User: The target is an acylphosphatase from Chitinophagaceae, possibly one domain of the full protein.

Target sequence: MIKTVNITVYGKVQGVFYRASAKQMADNLGIQGWVKNTSQGNVAILATGDEFALQQFISWCKQGPSRALVTDVEINYCDTVLITGFTIIR

Starting nanobody sequence: EVQLVESGGGLVQPGGSLRLSCAASGGTSSSDRDGWFRQAPGKEREFVAAINLKFGLTAYADSVKGRFTISADNSKNTAYLQMNSLKPEDTAVYYCAKKDISGKIDWGQGTLVTVSS

A model of the two together, with the target as the first chain:
């Protein structure tokens, strides 16, 4: 079953290669969607995939790349959005 | 053809522990993705835990965090779910799942876990 989730990542997560690392992980897990930095200093992600892939991607998001310090991750399931590819939005 | 067989289910008192196993046979076990799902009577099947040894990832449902631990032994093509501090609400049929590179998910037949005094 394909689901879509909005993810907000809090912490020291900008300027630490978070977006590039998230794209690499999403591509490896078969997650479609996008990732961007927010004006509030967070990282926002839209992720579409099966529940198996989404749960593993969410687990990675809680860790992030080695330079990141993730303090919280907010998860909100939403209506399914079908997207081709996983892109970094600037 | 991959066949998944769960074992380790049974009746246990609240606060007790069980260890579920999921052995794969009869096909390729190239999947790096092992998971456990459960279904209580009258409810939808829900995610419990997943492990991906290739990327060093584990994931747990909020309802089981800190109590359940997923692991896998690739040399035995077996995934495990250690369940501690069991509660009556953990009562369900537990299914193992493996996802191969093509995106196909193979499911086990299920093992019943009953938590009751």

Where does the nanobody sit?

Reply: On a mostly helical patch comprising target M25, N28, L29, E51, F52, A53, Q55, Q56, S59 and K62, plus the loop residue D50. Numbering runs sequentially along each chain and follows no antibody scheme. Every structure and binding effect described here is computed, not measured.

User: Should I prioritize R33Q/T58F when choosing which binders to make?

Reply: Yes, predicted binding rises sharply. In CDR1, R33 packs against target F52. Glutamine keeps that contact and also packs against and hydrogen-bonds to target Q56, which gains a bond from binder N52 too. Amides pair well, since each can donate and accept hydrogen bonds. In CDR2, F58 keeps threonine's backbone bond to target S59. The mutations share the credit, and this variant becomes the working design.

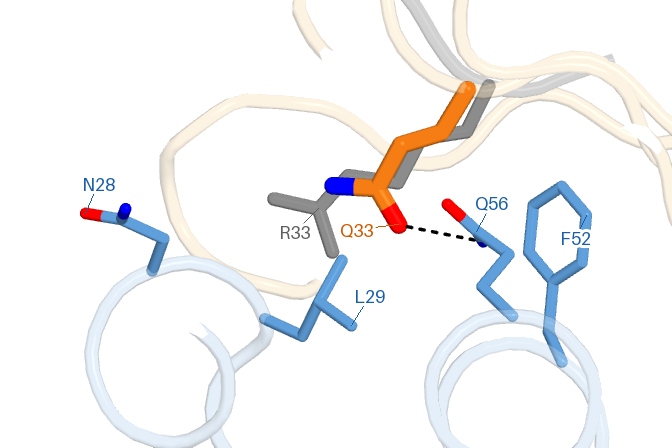
R33Q near target N28, L29, F52 and Q56, with the old side chain gray, the new one orange and target residues blue. Each close-up shows one of several predicted models, with close polar atoms joined by dashes; the description keeps to bonds found in a majority of the models.

User: Is predicted binding stronger or weaker with G35L/A97Q?

Reply: Much weaker. G35 in CDR1 and A97 in CDR3 only graze target F52, and with both enlarged, the complex cannot be modelled reliably. There may be too little room beside that ring. Neither mutation is kept.

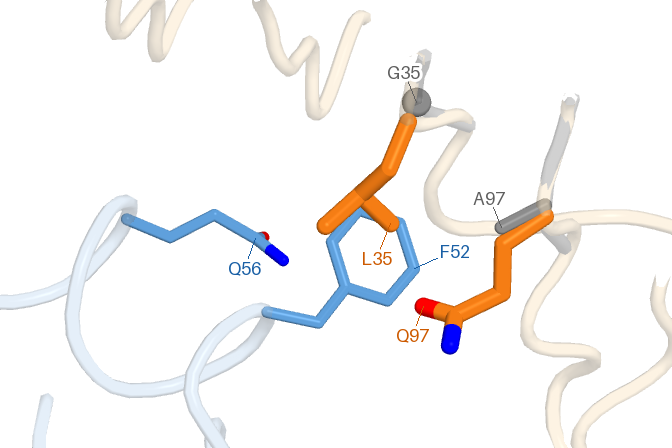
G35L/A97Q laid onto the earlier design's pose, with target F52 and Q56.

User: How would you classify the predicted effect of L57I/K99Y on affinity?

Reply: Enhancing. In CDR3, K99 forms a salt bridge with target D50 and packs on target F52. Tyrosine trades the bridge for a hydrogen bond, packs against both residues and bonds to the backbone of target A53. In CDR2, I57 keeps leucine's contact with target Q56 but leaves target W60, while binder A59 stops packing on target Q55. The richer contacts at 99 may outweigh those losses, though neither mutation is isolated. Both join the working design.

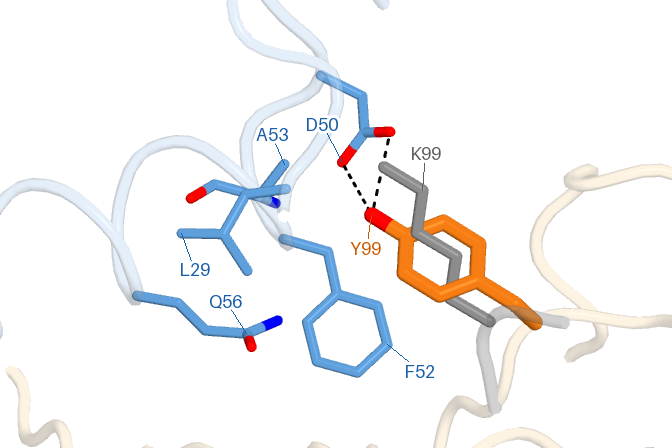
K99Y with target L29, D50, F52, A53 and Q56.

User: Is the nanobody expected to bind better with G35I/F55G?

Reply: No, far worse, and it finds no dependable pose. Glycine removes the CDR2 ring that rests on target M25 and N28, while isoleucine may crowd target F52 where G35 just brushes it. Either could be responsible, and the working design stays as it is.

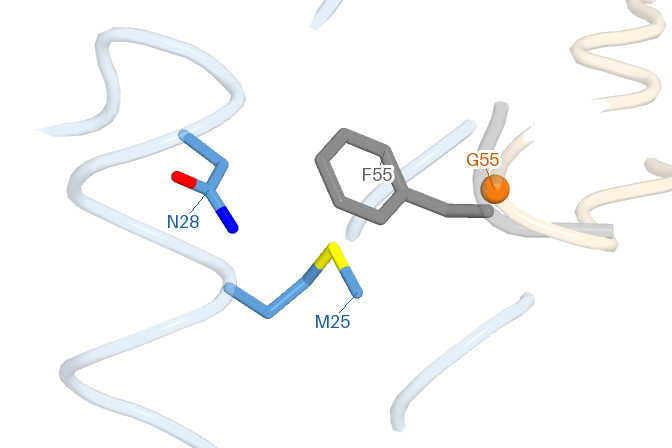
F55G overlaid on the earlier design's pose, beside target M25 and N28.

User: How does I57L/F58T change predicted binding?

Reply: It erodes it badly. Both CDR2 positions return to their starting residues. Position 57 moves from target Q56 to target W60, and 58 keeps its backbone bond to target S59. Binder A50 and A59 gain packing on target Q56 and Q55 respectively, but binder Y99 loses its bond to the target A53 backbone. At least one of I57 and F58 seems to matter, and both stay.

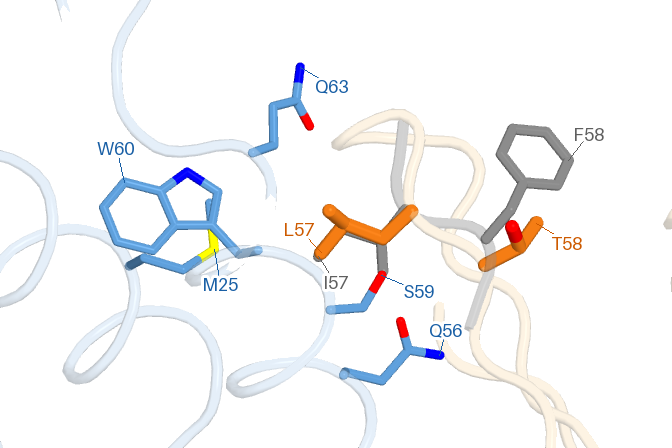
I57L/F58T with target M25, Q56, S59, W60 and Q63.

User: Does Q33L/A59L compromise predicted recognition of the target?

Reply: Yes, severely, leaving the binding mode uncertain. Leucine cannot make the hydrogen bond from binder Q33 to target Q56. It also adds bulk at 59 in CDR2, where alanine lightly touches target Q55 and S59. Lost polarity, crowding or both could explain the drop, and the variant is set aside.

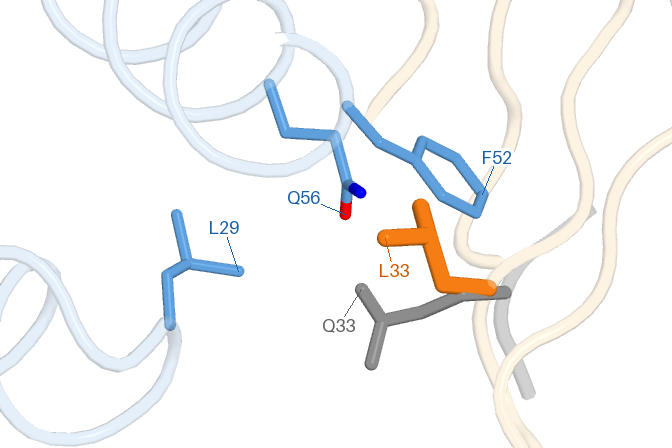
Q33L placed on the earlier design's pose, with target L29, F52 and Q56.

User: Do the predictions make F55L/Y99F a priority?

Reply: No, expected binding falls steeply, and no convincing complex emerges. Phenylalanine at 99 lacks the hydroxyl that lets tyrosine's side chain hydrogen-bond near target D50 and A53. Leucine at 55 takes the flat aromatic face away from target M25 and N28. The two effects cannot be separated, and the working design keeps F55 and Y99.

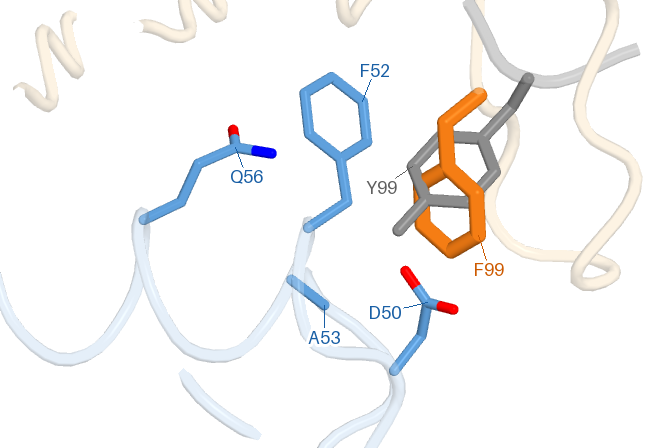
Y99F with target D50, F52, A53 and Q56.

User: Stronger or weaker for A50G/Y99F, as modelled?

Reply: Weaker by a wide margin, with no trustworthy pose. The hydroxyl at 99 goes again, this time along with the methyl group of binder A50 in CDR2, which packs against target F52. Glycine could leave a gap there and loosen the backbone. Neither mutation carries forward.

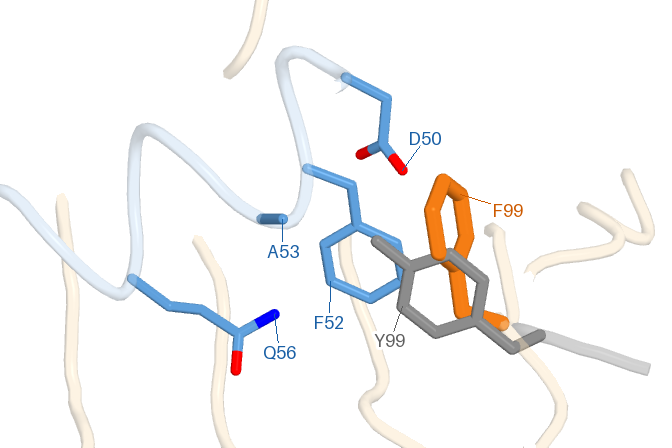
Y99F superimposed on the earlier design's pose, with target D50, F52, A53 and Q56.

User: Is F58I/K104R predicted to be enhancing, neutral or detrimental?

Reply: Strongly detrimental. I58 retains the backbone bond to target S59, and neither lysine nor arginine at 104 in CDR3 touches the target steadily. Binder Y99 does lose its bond to the target A53 backbone, as it does with I57L/F58T. F58 might therefore influence how the nanobody sits, but the local contacts do not explain the loss. The working design is unchanged.

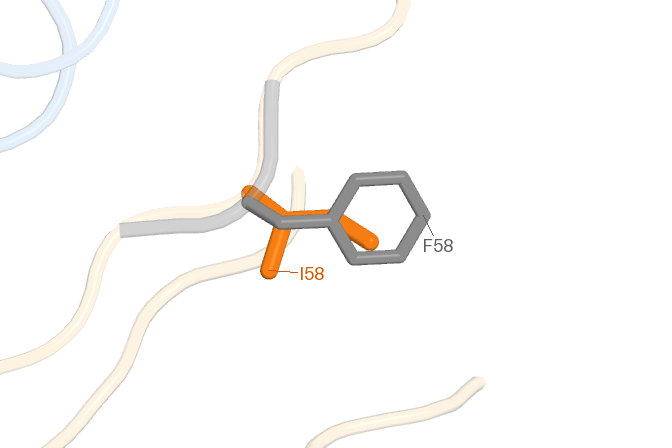
F58I, with no target residue close enough to be drawn.

User: Does I57P/Y99F give better computed binding?

Reply: No, much worse, and the nanobody's placement becomes unreliable. Proline replaces the isoleucine resting on target Q56 and may distort CDR2. Every variant with Y99F so far fares poorly, suggesting that a purely nonpolar ring is ill suited to target D50, although each has a second mutation that could be to blame. This one is dropped too.

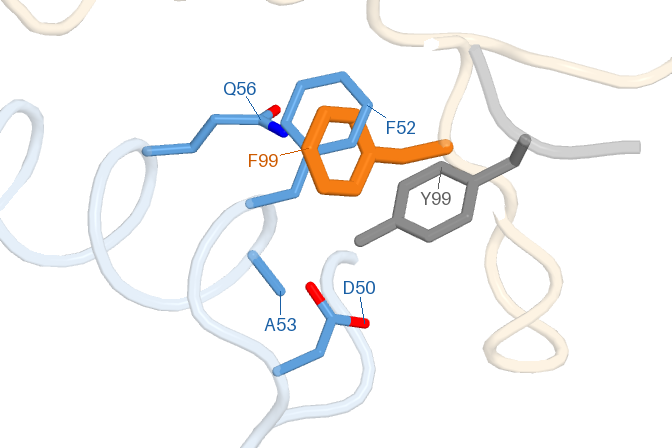
Y99F set on the earlier design's pose, near target D50, F52, A53 and Q56.

User: Briefly, what does F55Y/F58I do to predicted binding?

Reply: It weakens it greatly. Y55 packs on target M25 and N28 as phenylalanine does, and I58 keeps the backbone bond to target S59, so the contacts offer no explanation. The recurrence of F58I in a poor variant hints that the ring at 58 matters, without clearing F55Y. Both phenylalanines remain in the working design.

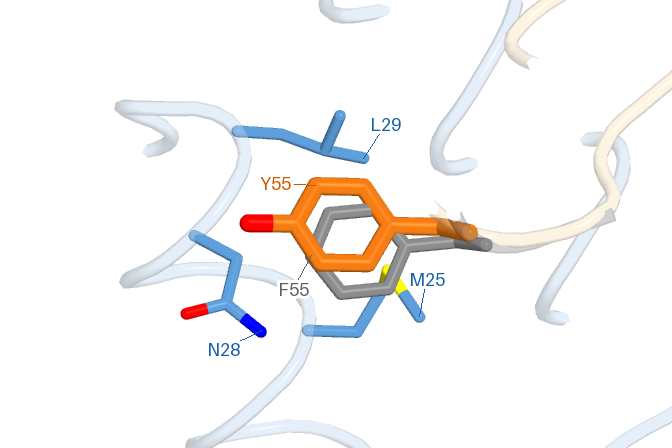
F55Y with target M25, N28 and L29.

User: Is recognition expected to suffer with K54R/Y99R?

Reply: No, predicted recognition improves. Y99 hydrogen-bonds to target D50 and the A53 backbone. Arginine instead forms a salt bridge with target D50, bonds to the backbone of target L29, and packs on target D50, F52 and A53. Its long chain and broad, charged tip seem well matched to an acid beside a hydrophobic ring. Position 54 in CDR2 has no steady target contact either way, making Y99R the likelier contributor, though it is not isolated. Both mutations enter the working design.

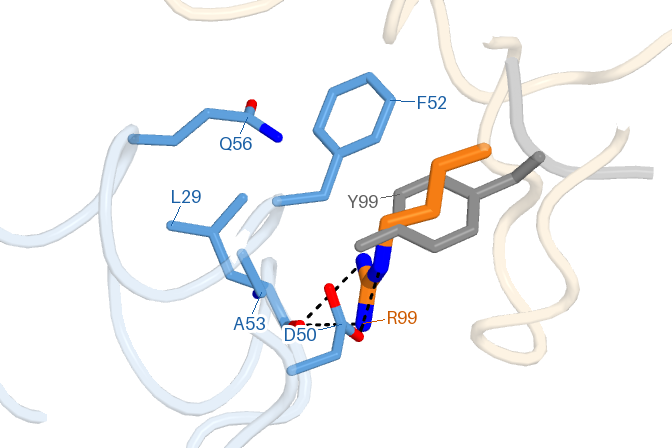
Y99R with target L29, D50, F52, A53 and Q56.

User: Should I put I57V/I105V high on my list?

Reply: No, predicted binding drops a long way. V57 still packs on target Q56, and V105 in CDR3 still packs on target F52. Each is a carbon smaller than isoleucine, so the fit may be looser, but the unchanged contacts do not account for so large a loss. Both isoleucines stay.

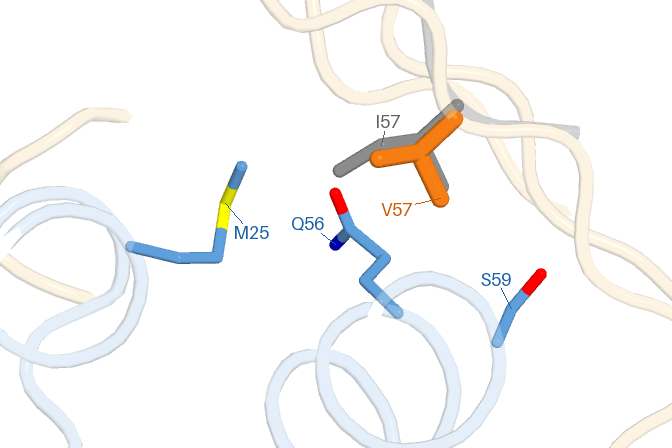
I57V with target M25, Q56 and S59.

User: Which word fits the computed binding of F55Y/A97W, stronger or weaker?

Reply: Weaker, dramatically so, with no credible docking arrangement. Binder A97 now packs against target F52, and tryptophan probably overfills that space. Tyrosine at 55 holds a pose against target M25 and N28 in the earlier variant, which points toward A97W as the more disruptive mutation. The working design takes neither.

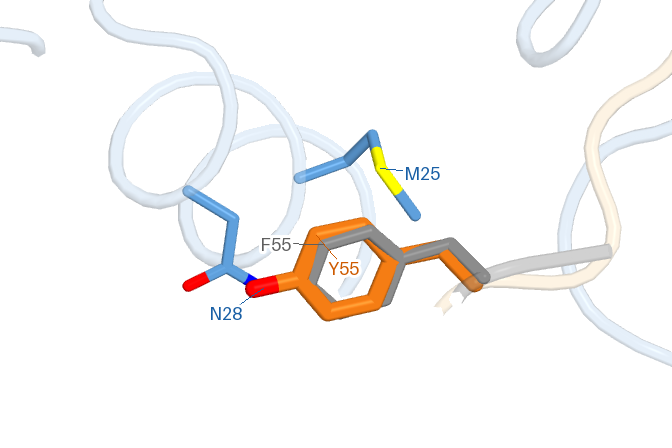
F55Y with target M25 and N28.

User: How does D34S/K98P classify for predicted affinity?

Reply: Highly detrimental. Position 34 in CDR1 grazes target F52 before and after, while proline at 98 in CDR3 loses lysine's faint contact with it. The neighbors change more: binder Q33 stops packing on target Q56, and binder R99 loses its packing on target D50 and its bond to the target L29 backbone. Framework F37 gains contact with target E51, evidently too little to compensate. The mutations may reshape the loops, and both are discarded.

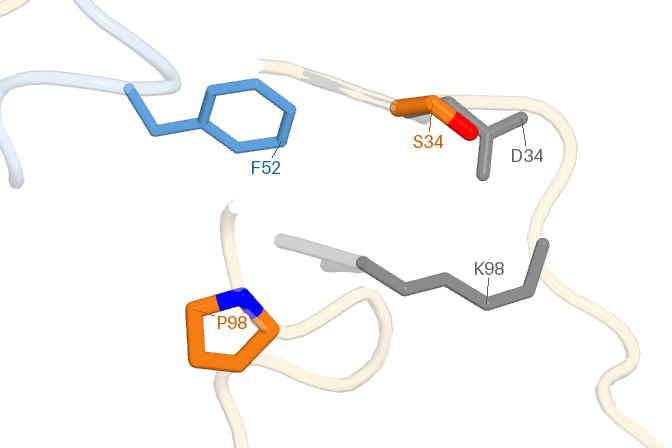
D34S/K98P with target F52.

User: Does the nanobody bind better with D34G/N52E, according to the predictions?

Reply: No, substantially worse. In CDR2, N52 hydrogen-bonds to target Q56, whereas the longer, charged glutamate merely skims target L29 and Q56. G34 keeps aspartate's light touch on target F52. Binder A50 gains packing on target Q56, but binder R99 loses its packing on target A53. The missing hydrogen bond is a plausible cause, as is added flexibility in CDR1. The working design stands.

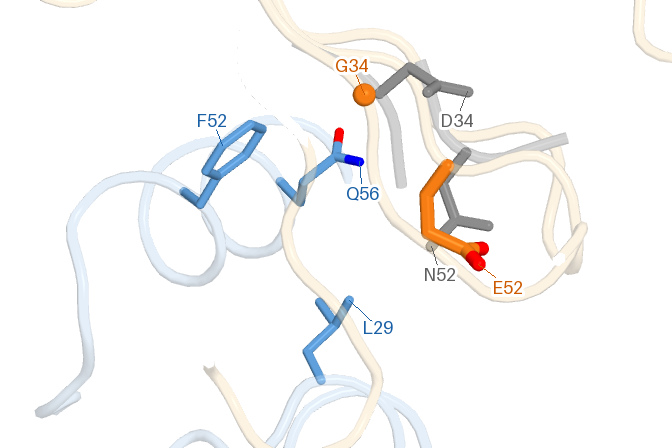
D34G/N52E with target L29, F52 and Q56.

User: What is the short account of N52Q/R99Y and modelled binding?

Reply: It undermines it heavily, and the pose is unresolved. Tyrosine gives up arginine's salt bridge with target D50 and its bond to the target L29 backbone. Yet Y99 supports an earlier working design, so suspicion also falls on N52Q, whose extra carbon may misplace the amide that bonds to target Q56. N52 and R99 are retained.

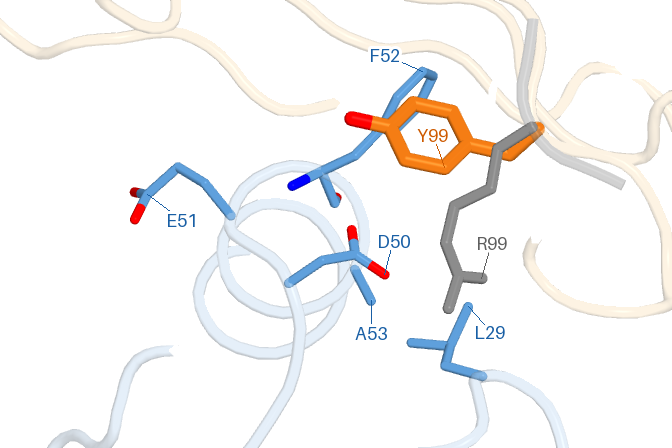
R99Y laid over the earlier design's pose, with target L29, D50, E51, F52 and A53.

User: Does N52T/F55G compromise recognition in the predictions?

Reply: Yes, profoundly, and the complex has no well-defined arrangement. Threonine may be too short to replace the bond from binder N52 to target Q56, and glycine strips away the ring covering target M25 and N28. Either CDR2 mutation could suffice, and neither is adopted.

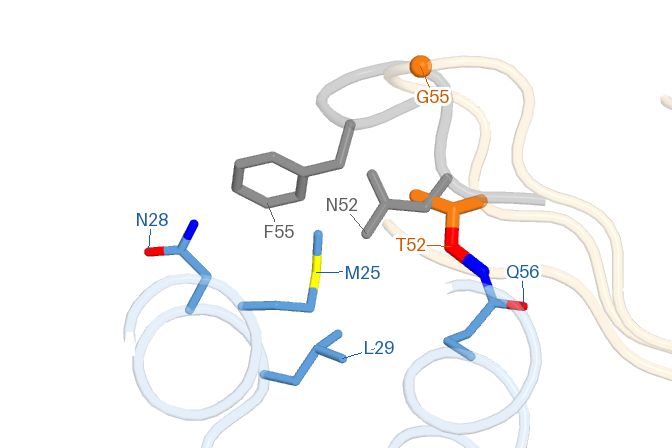
N52T/F55G with target M25, N28, L29 and Q56.

User: Which design comes out on top?

Reply: The one carrying R33Q/K54R/L57I/T58F/K99R relative to the start. It is predicted to bind far better than the starting nanobody, with a confidently modelled interface.

Its sequence is: EVQLVESGGGLVQPGGSLRLSCAASGGTSSSDQDGWFRQAPGKEREFVAAINLRFGIFAYADSVKGRFTISADNSKNTAYLQMNSLKPEDTAVYYCAKRDISGKIDWGQGTLVTVSS

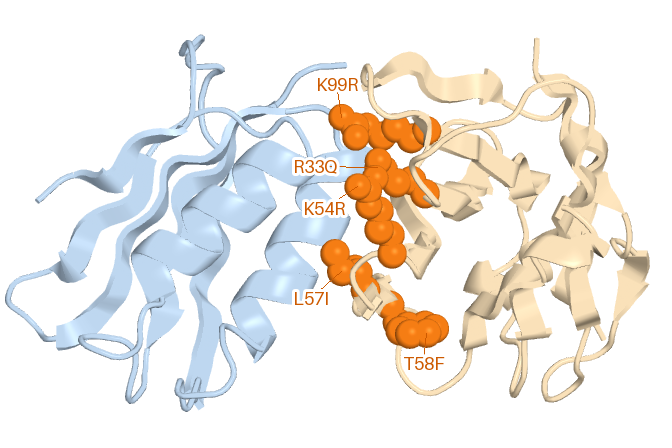
The whole final complex, with the target pale blue, the binder pale orange and the side chains that differ from the start as orange spheres.

User: What does this target want from a binder?

Reply: The predictions favor a close fit around target F52, with polar partners on either side. Binder Q33, F37, A50, A97, R99 and I105 surround that ring. Target Q56 takes hydrogen bonds from the amides of binder Q33 and N52, plus packing from I57. Target D50 appears to want a long, polar-tipped side chain at binder 99, with arginine in the best design.

Further out, the favored design lays F55 over target M25 and N28, and framework F47 against target Q55. Binder 58 bonds to target S59 through its backbone, and phenylalanine is preferred there for reasons the contacts leave unclear. Binder K65 lies near the like-charged target K62, a possible repulsion that no variant tests.

Because the mutations come in pairs, the cautions for individual positions are inferences. The predictions argue against bulk at binder 35 and 97, proline at 57 or 98, smaller side chains at 55, 57, 58 and 105, replacing D34, Q33 or N52, and a purely nonpolar ring at 99.